# Substitutions in a minibinder against shikimate kinase

Target, shikimate kinase from a Deltaproteobacteria bacterium: MSEIEINKPIALIGYRGSGKSTISKILAQKLGYKLFELDHLIDERAGEKIPEIVAKFGWERFRQMETEILTEIVKTKNAVLDLGGGIVEKQENRKLIQENCRVVWLKAKPEILIDRIKGSTYRPSLTGKSIVDEVPEVLARREPLYQGLADLSLDTGELSPEQAVSEIIRHFGLKQKT

Starting design, a 64-residue minibinder: SYEKKYMKGYSEDEVELAKKMVKLAKKKNPDVNEEKSYKSLAEFYLDEDNFEYLKESQEILKKQ

This is the structural model for those sequences.
Amino acid sequence: MSEIEINKPIALIGYRGSGKSTISKILAQKLGYKLFELDHLIDERAGEKIPEIVAKFGWERFRQMETEILTEIVKTKNAVLDLGGGIVEKQENRKLIQENCRVVWLKAKPEILIDRIKGSTYRPSLTGKSIVDEVPEVLARREPLYQGLADLSLDTGELSPEQAVSEIIRHFGLKQKT
Amino acid sequence: SYEKKYMKGYSEDEVELAKKMVKLAKKKNPDVNEEKSYKSLAEFYLDEDNFEYLKESQEILKKQ
Repeated sequence: MSEIEINKPIALIGYRGSGKSTISKILAQKLGYKLFELDHLIDERAGEKIPEIVAKFGWERFRQMETEILTEIVKTKNAVLDLGGGIVEKQENRKLIQENCRVVWLKAKPEILIDRIKGSTYRPSLTGKSIVDEVPEVLARREPLYQGLADLSLDTGELSPEQAVSEIIRHFGLKQKT
Repeated sequence: SYEKKYMKGYSEDEVELAKKMVKLAKKKNPDVNEEKSYKSLAEFYLDEDNFEYLKESQEILKKQ
């Protein structure tokens, strides 16, 4: 594999519960690539957590910070980008990702995503809203956007994290670090 | 009230959580626009990551 073909960062996109965090960490480790976790970088740059940023400065400010940091990290060679599930909704972000990244869409059926999200909730009764209804609605809006960006799509309900990483490496002809 | 305007359909616990987050935000930055804060939190908690961000908000407030 030529170094030119592996220079662009590998961006992972997909809805919450699709396995981005686990897969991005394994992938970055196997390749010896830098790992950029966008939400973590927002927290780091702001010096406070995302809900605090939203409460103080608004939803629009949070999305603006996403674009600012995305603009910086898409320029990094030999990197894995763990991107937020909503990053694809802004057209400017889609353009940055499409032009600068090799893109992997990690997907799963809505019922699998719901089960993974339910298992991570702190207090199931807190929300008052049914995620059974919200996940399909949001996913239906975002799926065309994910599909339009993806160079590779992987179903994480069918693949283990290790299998997904192996398929990414095979698809892009990448070399594992030894 | 702004929570009634923007947080229709949320549970009482979720509304109370948002109220506490707005109060914390105003404490740290007195220039916070309360209406914008409630609107933004309501939209933010409704988005795809809302369940995790509700949990994170609880943890932030617990440390206050």

The site has two adjoining regions. Target residues Lys49 to Phe62 form a largely helical surface, hydrophobic at Ile50, Pro51, Val54, Ala55, Trp59 and Phe62, which meets binder helices 2, 3 and 4. Beside it lies a more polar region around target Tyr15, Arg16, Gly85, Gly86 and Arg142, which receives the acidic start of binder helix 4. All structures and outcomes here come from computational prediction, and none has been measured.

1. The first candidate is Met21Tyr, in helix 2, where the methionine rests against target Pro51 and Glu52. It is predicted to bind worse than the starting design, which remains the current lead. The variant cannot be placed reliably, so its contacts are unknown. A rigid ring may fit this surface less easily than a flexible chain.

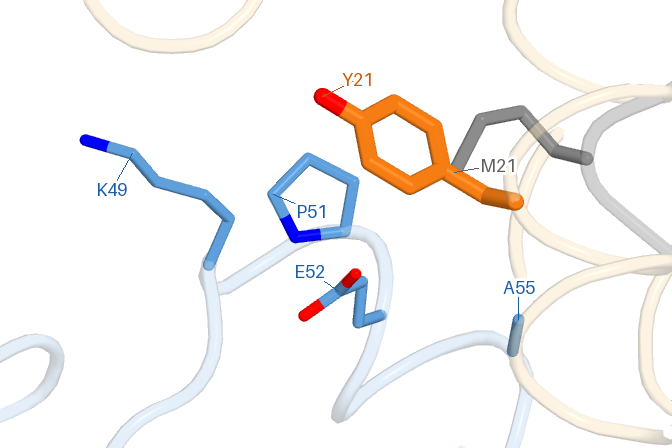
Met21Tyr beside target Lys49, Pro51, Glu52 and Ala55, with the old side chain gray, the new one orange and target residues blue. These views use one predicted model apiece and draw its polar contacts as dashes; the discussion ignores those that don't recur across predictions.

2. Glu59Phe replaces a helix 4 glutamate that has no consistent contact with the target. Predicted binding is worse, and Glu59 stays. No dependable pose emerges, and there is no lost contact to explain the result. One possibility is that an exposed position suits a charged side chain more than an aromatic one.

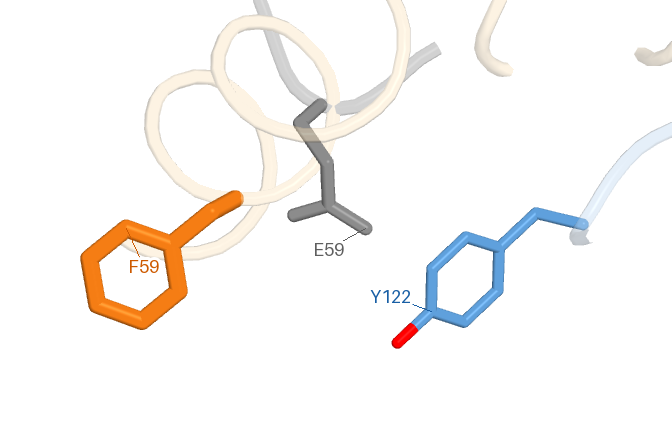
Glu59Phe with target Tyr122.

3. Ala25Trp puts a large ring system in helix 2, where the alanine methyl group meets target Ala55 and Lys56. This candidate is predicted to bind far worse and is dropped. Its placement is uncertain, but the likely difficulty is space: helices that approach closely enough to touch through alanine leave little room for tryptophan.

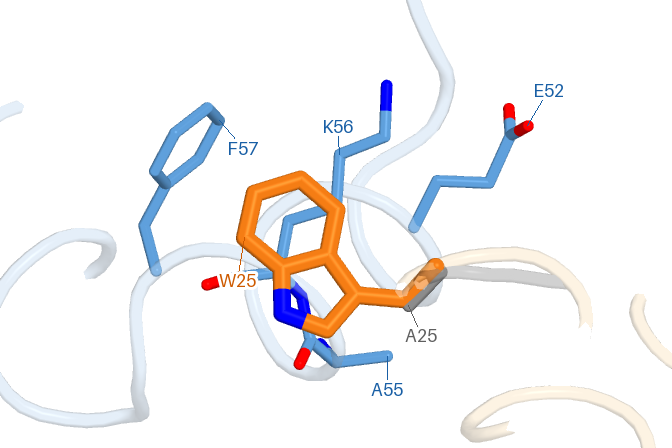
Ala25Trp laid onto the earlier design's pose, with target Glu52, Ala55, Lys56 and Phe57.

4. Leu46Phe alters the end of helix 3, where the leucine touches target Lys129. Predicted binding is about the same, so the current lead stands. The phenylalanine lies against target Glu134 instead, while the salt bridges from binder Glu48 to target Arg142 and from binder Asp49 to target Arg16 disappear. The larger hydrophobic group seems to offer no net benefit.

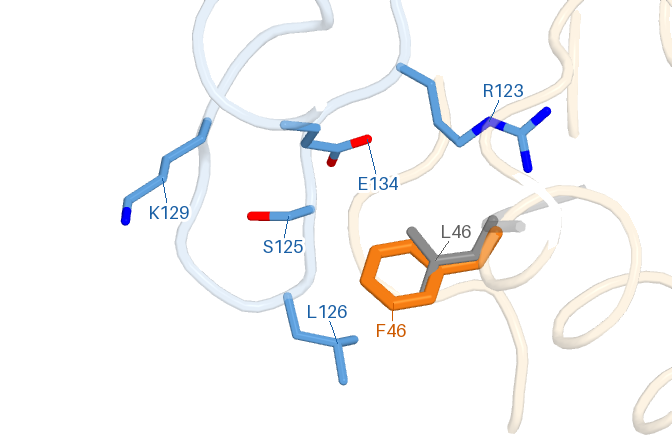
Leu46Phe among target Arg123, Leu126, Lys129 and Glu134.

5. Ile60Pro changes a helix 4 residue that sits against target Lys49, Pro51 and Glu52. The candidate is predicted to bind worse, and isoleucine is retained. The model settles on no trustworthy arrangement. Proline lacks the amide hydrogen needed this far into a helix, so it probably distorts the backbone as well as removing the isoleucine's packing.

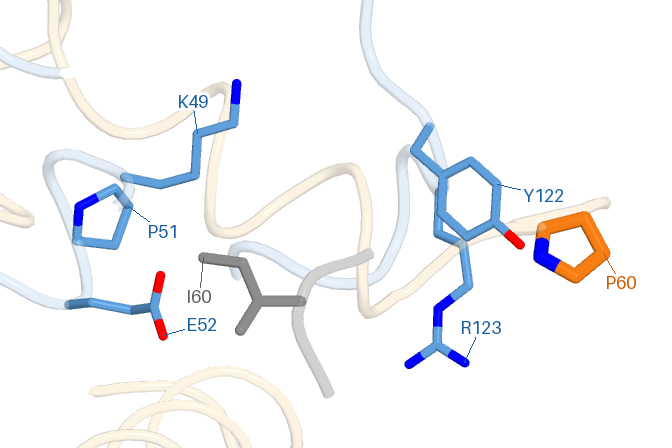
Ile60Pro laid onto the earlier design's pose, near target Lys49, Pro51 and Glu52.

6. In Ser57Arg, the residue replaced is a helix 4 serine that only grazes target Pro51. Binding is predicted to be much worse, and the substitution is discarded. With no reliable pose, the cause can only be inferred: serine may fit a narrow gap between the proteins that cannot hold a long, charged side chain.

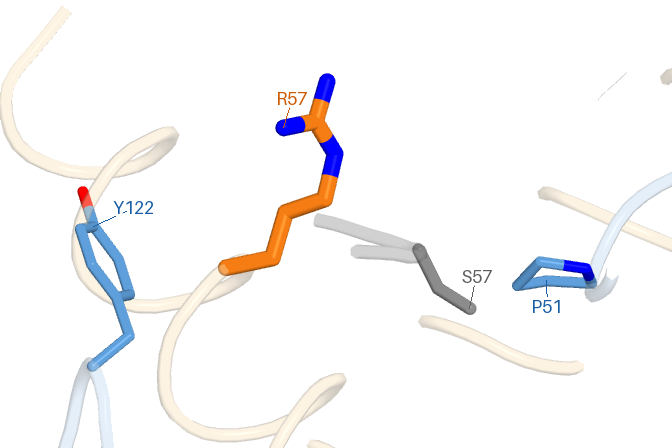
Ser57Arg laid onto the earlier design's pose, with target Pro51 and Tyr122.

7. Phe44Met acts on helix 3, where the ring nestles among target Ile50, Pro51, Val54, Trp59 and Phe62. It is predicted to bind better and becomes the current lead. Methionine keeps the contacts with target Pro51, Val54 and Trp59. Binder Tyr53 now also reaches target Trp59, and binder Asp47 no longer sits near the like charge of target Glu89. A slimmer, flexible side chain may let its neighbours settle while still covering the hydrophobic patch.

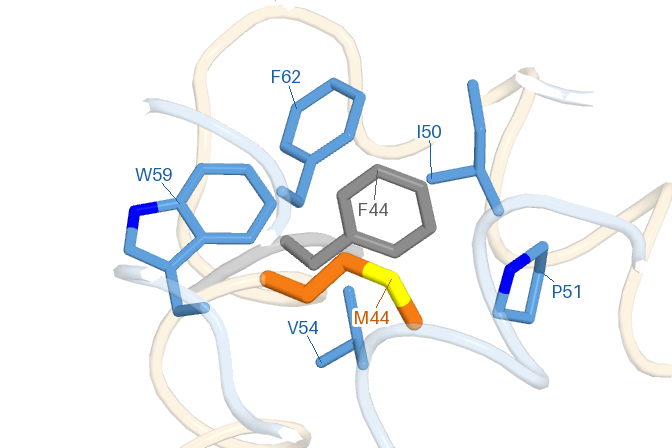
Phe44Met against target Ile50, Pro51, Val54, Trp59 and Phe62.

8. Ser40Glu is made with Met44 in place. This helix 3 serine lies against target Gly58 and Trp59 and hydrogen-bonds to the Trp59 backbone. The prediction is for far worse binding, so Ser40 stays. No credible pose is found. Glutamate is probably too long to reproduce a hydrogen bond made so close to the target's main chain.

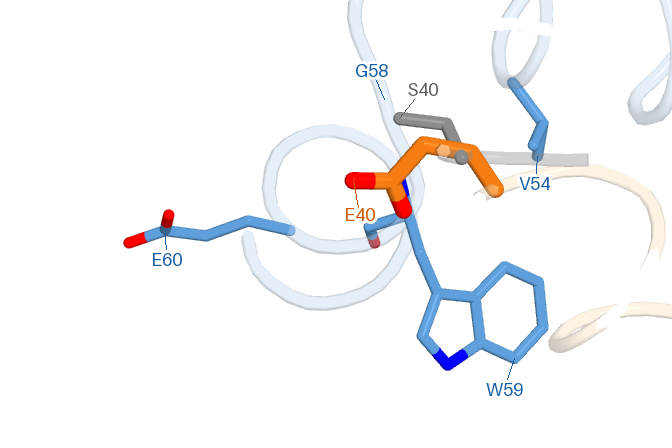
Ser40Glu with target Val54, Gly58, Trp59 and Glu60.

9. Phe51Glu exchanges a helix 4 ring, in contact with target Arg16, Ile117 and Ile131, for an acid. The candidate is predicted to bind about as well as the current lead and is not carried forward. Glu51 touches target Tyr122 and forms a salt bridge with target Arg16, but binder Glu52 loses its own bridge to that arginine. Binder Glu43 also loses a hydrogen bond to target Trp59, and binder Asp49 comes near the like-charged target Asp39. The gains and losses plausibly cancel.

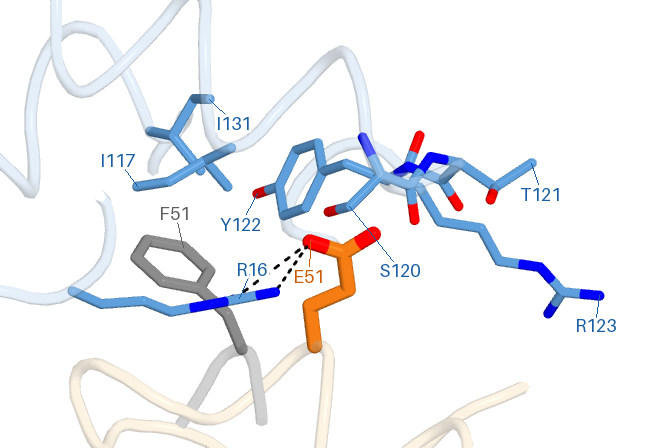
Phe51Glu among target Arg16, Ile117, Tyr122 and Ile131.

10. Lys28Trp replaces a helix 2 lysine that forms a salt bridge with target Glu52 and leans on target Lys56. It is predicted to bind worse, and the lysine is kept. Tryptophan still touches target Lys56 but cannot pair with the glutamate, which suggests that charge matters more than bulk here.

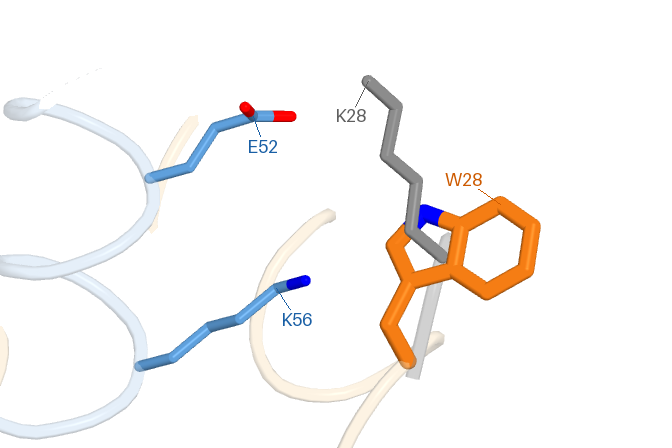
Lys28Trp beside target Glu52 and Lys56.

11. Glu48Pro changes the first residue of helix 4, which touches target Val138 and makes a salt bridge with target Arg142. This candidate is predicted to bind far better, and Pro48 joins Met44 in the current lead. The pose shifts, with the proline against target Val135. Binder Asp49 gains contact with target Tyr15 and a backbone hydrogen bond to target Arg16, and binder Glu14 pairs with target Arg123. In exchange, binder Asp47 leaves target Trp59 and Arg63, and binder Glu52 loses its bridge to target Arg16. Proline is well tolerated at the start of a helix, where it may steady the backbone while offering the target a nonpolar surface.

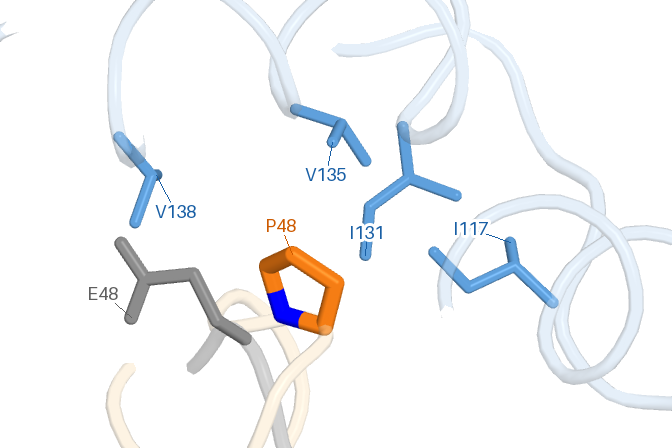
Glu48Pro with the old binder laid onto the new pose, near target Ile117, Ile131, Val135 and Val138.

12. Asp49Asn removes the charge from the next residue of helix 4. The aspartate touches target Tyr15, makes backbone hydrogen bonds with target Arg16 and now forms a salt bridge with target Arg142. Binding is predicted to be worse, leaving the current lead unchanged. Asparagine contacts target Tyr15, Gly85 and Arg142 and hydrogen-bonds to target Tyr146, while binder Pro48 reaches target Val138. These contacts apparently do not make up for the polar bonds lost to the arginines.

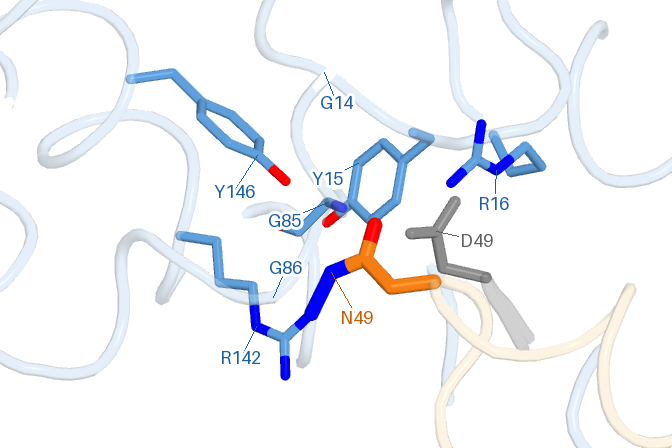
Asp49Asn among target Tyr15, Arg16, Gly85, Arg142 and Tyr146.

13. Asp49Thr replaces the same aspartate, with its links to target Tyr15, Arg16 and Arg142. Predicted binding is essentially unchanged, and Asp49 stays. Threonine keeps the contact with target Tyr15 and hydrogen-bonds to target Arg142, and binder Pro48 again reaches target Val138. A negative charge therefore seems dispensable. What may matter is a direct polar bond to Arg142, which aspartate and threonine make and asparagine does not.

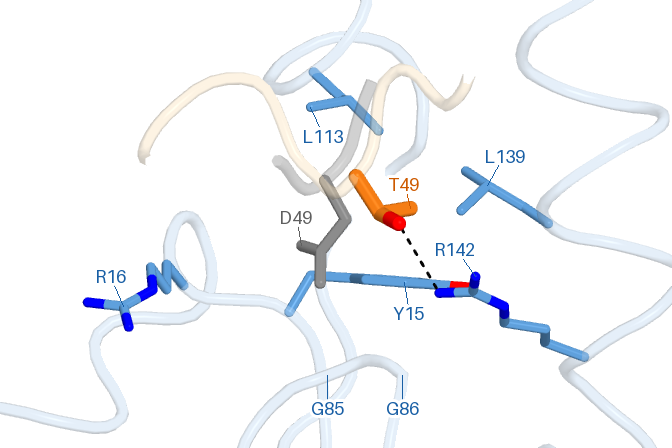
Asp49Thr among target Tyr15, Arg16, Gly85, Gly86 and Arg142.

14. Tyr45Leu alters a helix 3 residue whose link to the target is a hydrogen bond from its backbone to Arg123. The candidate is predicted to bind far worse and is set aside. Leucine makes no lasting target contact, the binder shifts, and its Asp49 loses the backbone hydrogen bond to target Arg16. Direct side-chain contacts do not explain this; the tyrosine may support the binder's own fold.

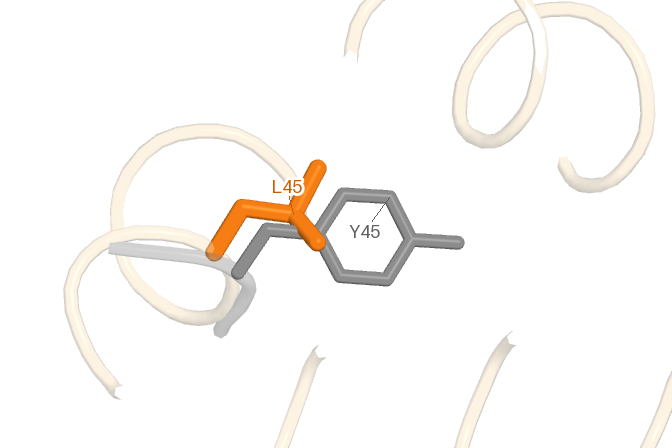
Tyr45Leu with the old binder laid onto the new pose and no target residue near enough to draw.

15. Tyr53Glu replaces a helix 4 tyrosine that hydrogen-bonds to target Arg16 and Asp39 and rests against target Ile50 and Phe62. Much worse binding is predicted, so the tyrosine remains. Glutamate forms a salt bridge with target Arg16 and touches target Ile50 and Pro51, and binder Pro48 gains target Val138. However, the new charge sits near target Asp39. Turning a hydrogen bond into a repulsion, while also losing the ring, probably outweighs the salt bridge.

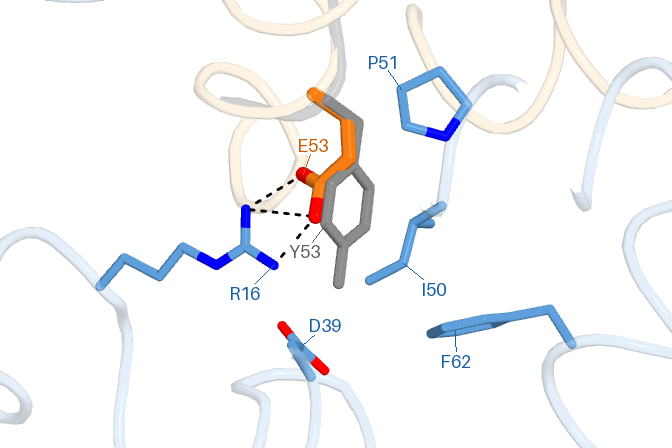
Tyr53Glu with target Arg16, Asp39, Ile50, Pro51 and Phe62.

16. Leu46Gln returns to the end of helix 3, where the leucine now only brushes target Arg123 and Glu134. It is predicted to bind better and becomes the current lead. Glutamine has no persistent target contact itself. Nearby, binder Asp47 gains a hydrogen bond to target Tyr15 and contact with target Val138, and binder Asp49 meets target Gly85. Binder Glu14 loses its bridge to target Arg123, and binder Ile60 leaves target Pro51. Since phenylalanine brought no benefit in the earlier pose, this position may have little use for hydrophobic bulk, and a polar residue may help indirectly by letting the adjacent loop settle.

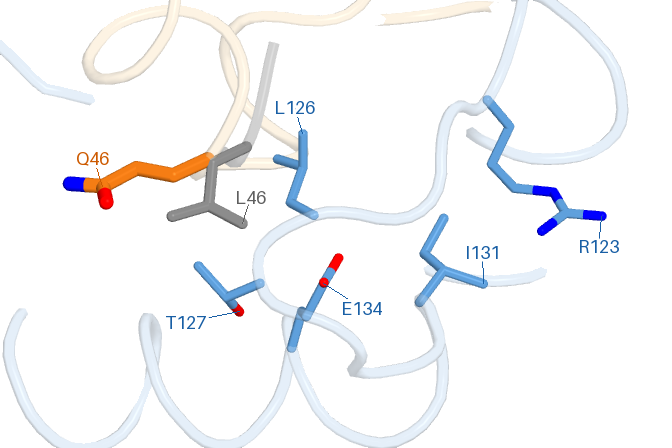
Leu46Gln near target Arg123, Leu126, Thr127, Ile131 and Glu134.

17. Ser37Ile changes a helix 3 serine that hydrogen-bonds to the backbone of target Ala55. The candidate is predicted to bind far worse, and Ser37 is retained. Isoleucine touches that alanine without the hydrogen bond. Binder Ala25, Lys28 and Val32 all lose contact with target Lys56, although binder Glu14 regains its bridge to target Arg123. The branched side chain probably wedges this edge of the interface apart.

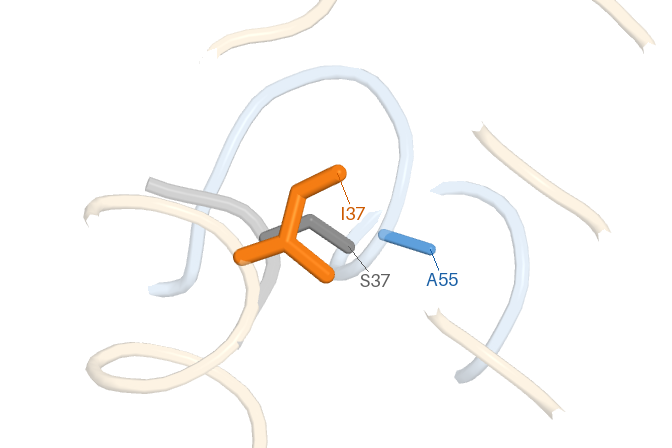
Ser37Ile beside target Ala55.

The best design overall is Phe44Met/Leu46Gln/Glu48Pro, which is predicted to bind far better than the starting design and has a confidently modelled interface.

Final sequence: SYEKKYMKGYSEDEVELAKKMVKLAKKKNPDVNEEKSYKSLAEMYQDPDNFEYLKESQEILKKQ

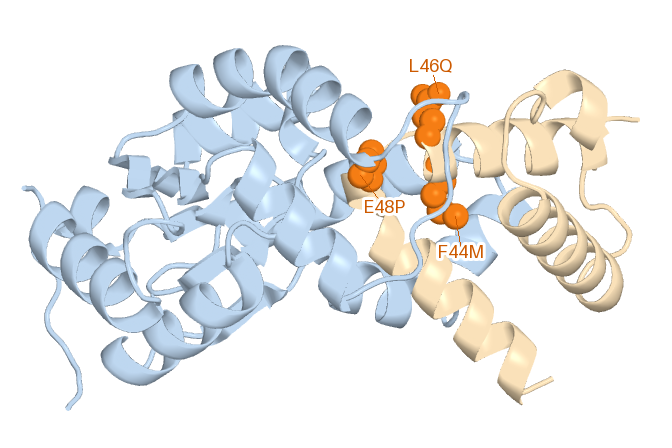
The final complex, with the target pale blue, the binder pale orange and the side chains changed by Phe44Met/Leu46Gln/Glu48Pro as orange spheres.

Along target Ala55 to Trp59, the predictions favor small binder residues: alanine at 25, and serines at 37 and 40 that bond to the target backbone. Binder position 57 also does better with serine than with arginine. Over the hydrophobic patch around target Pro51, they favor flexible methionines at binder positions 21 and 44, with Ile60 at the edge. Binder Tyr53 combines ring packing with a hydrogen bond to target Asp39, and binder Lys28 supplies a positive partner for target Glu52.

At the junction of binder helices 3 and 4, the predictions favor tyrosine at 45, polar glutamine at 46, proline at 48, and aspartate or threonine at 49 to bond with target Arg142. They disfavor bulky replacements for the small residues, tyrosine at 21, phenylalanine at 59, proline late in helix 4, an acid at 53, and substitutions at 28 or 49 that give up the polar bond to target Glu52 or Arg142.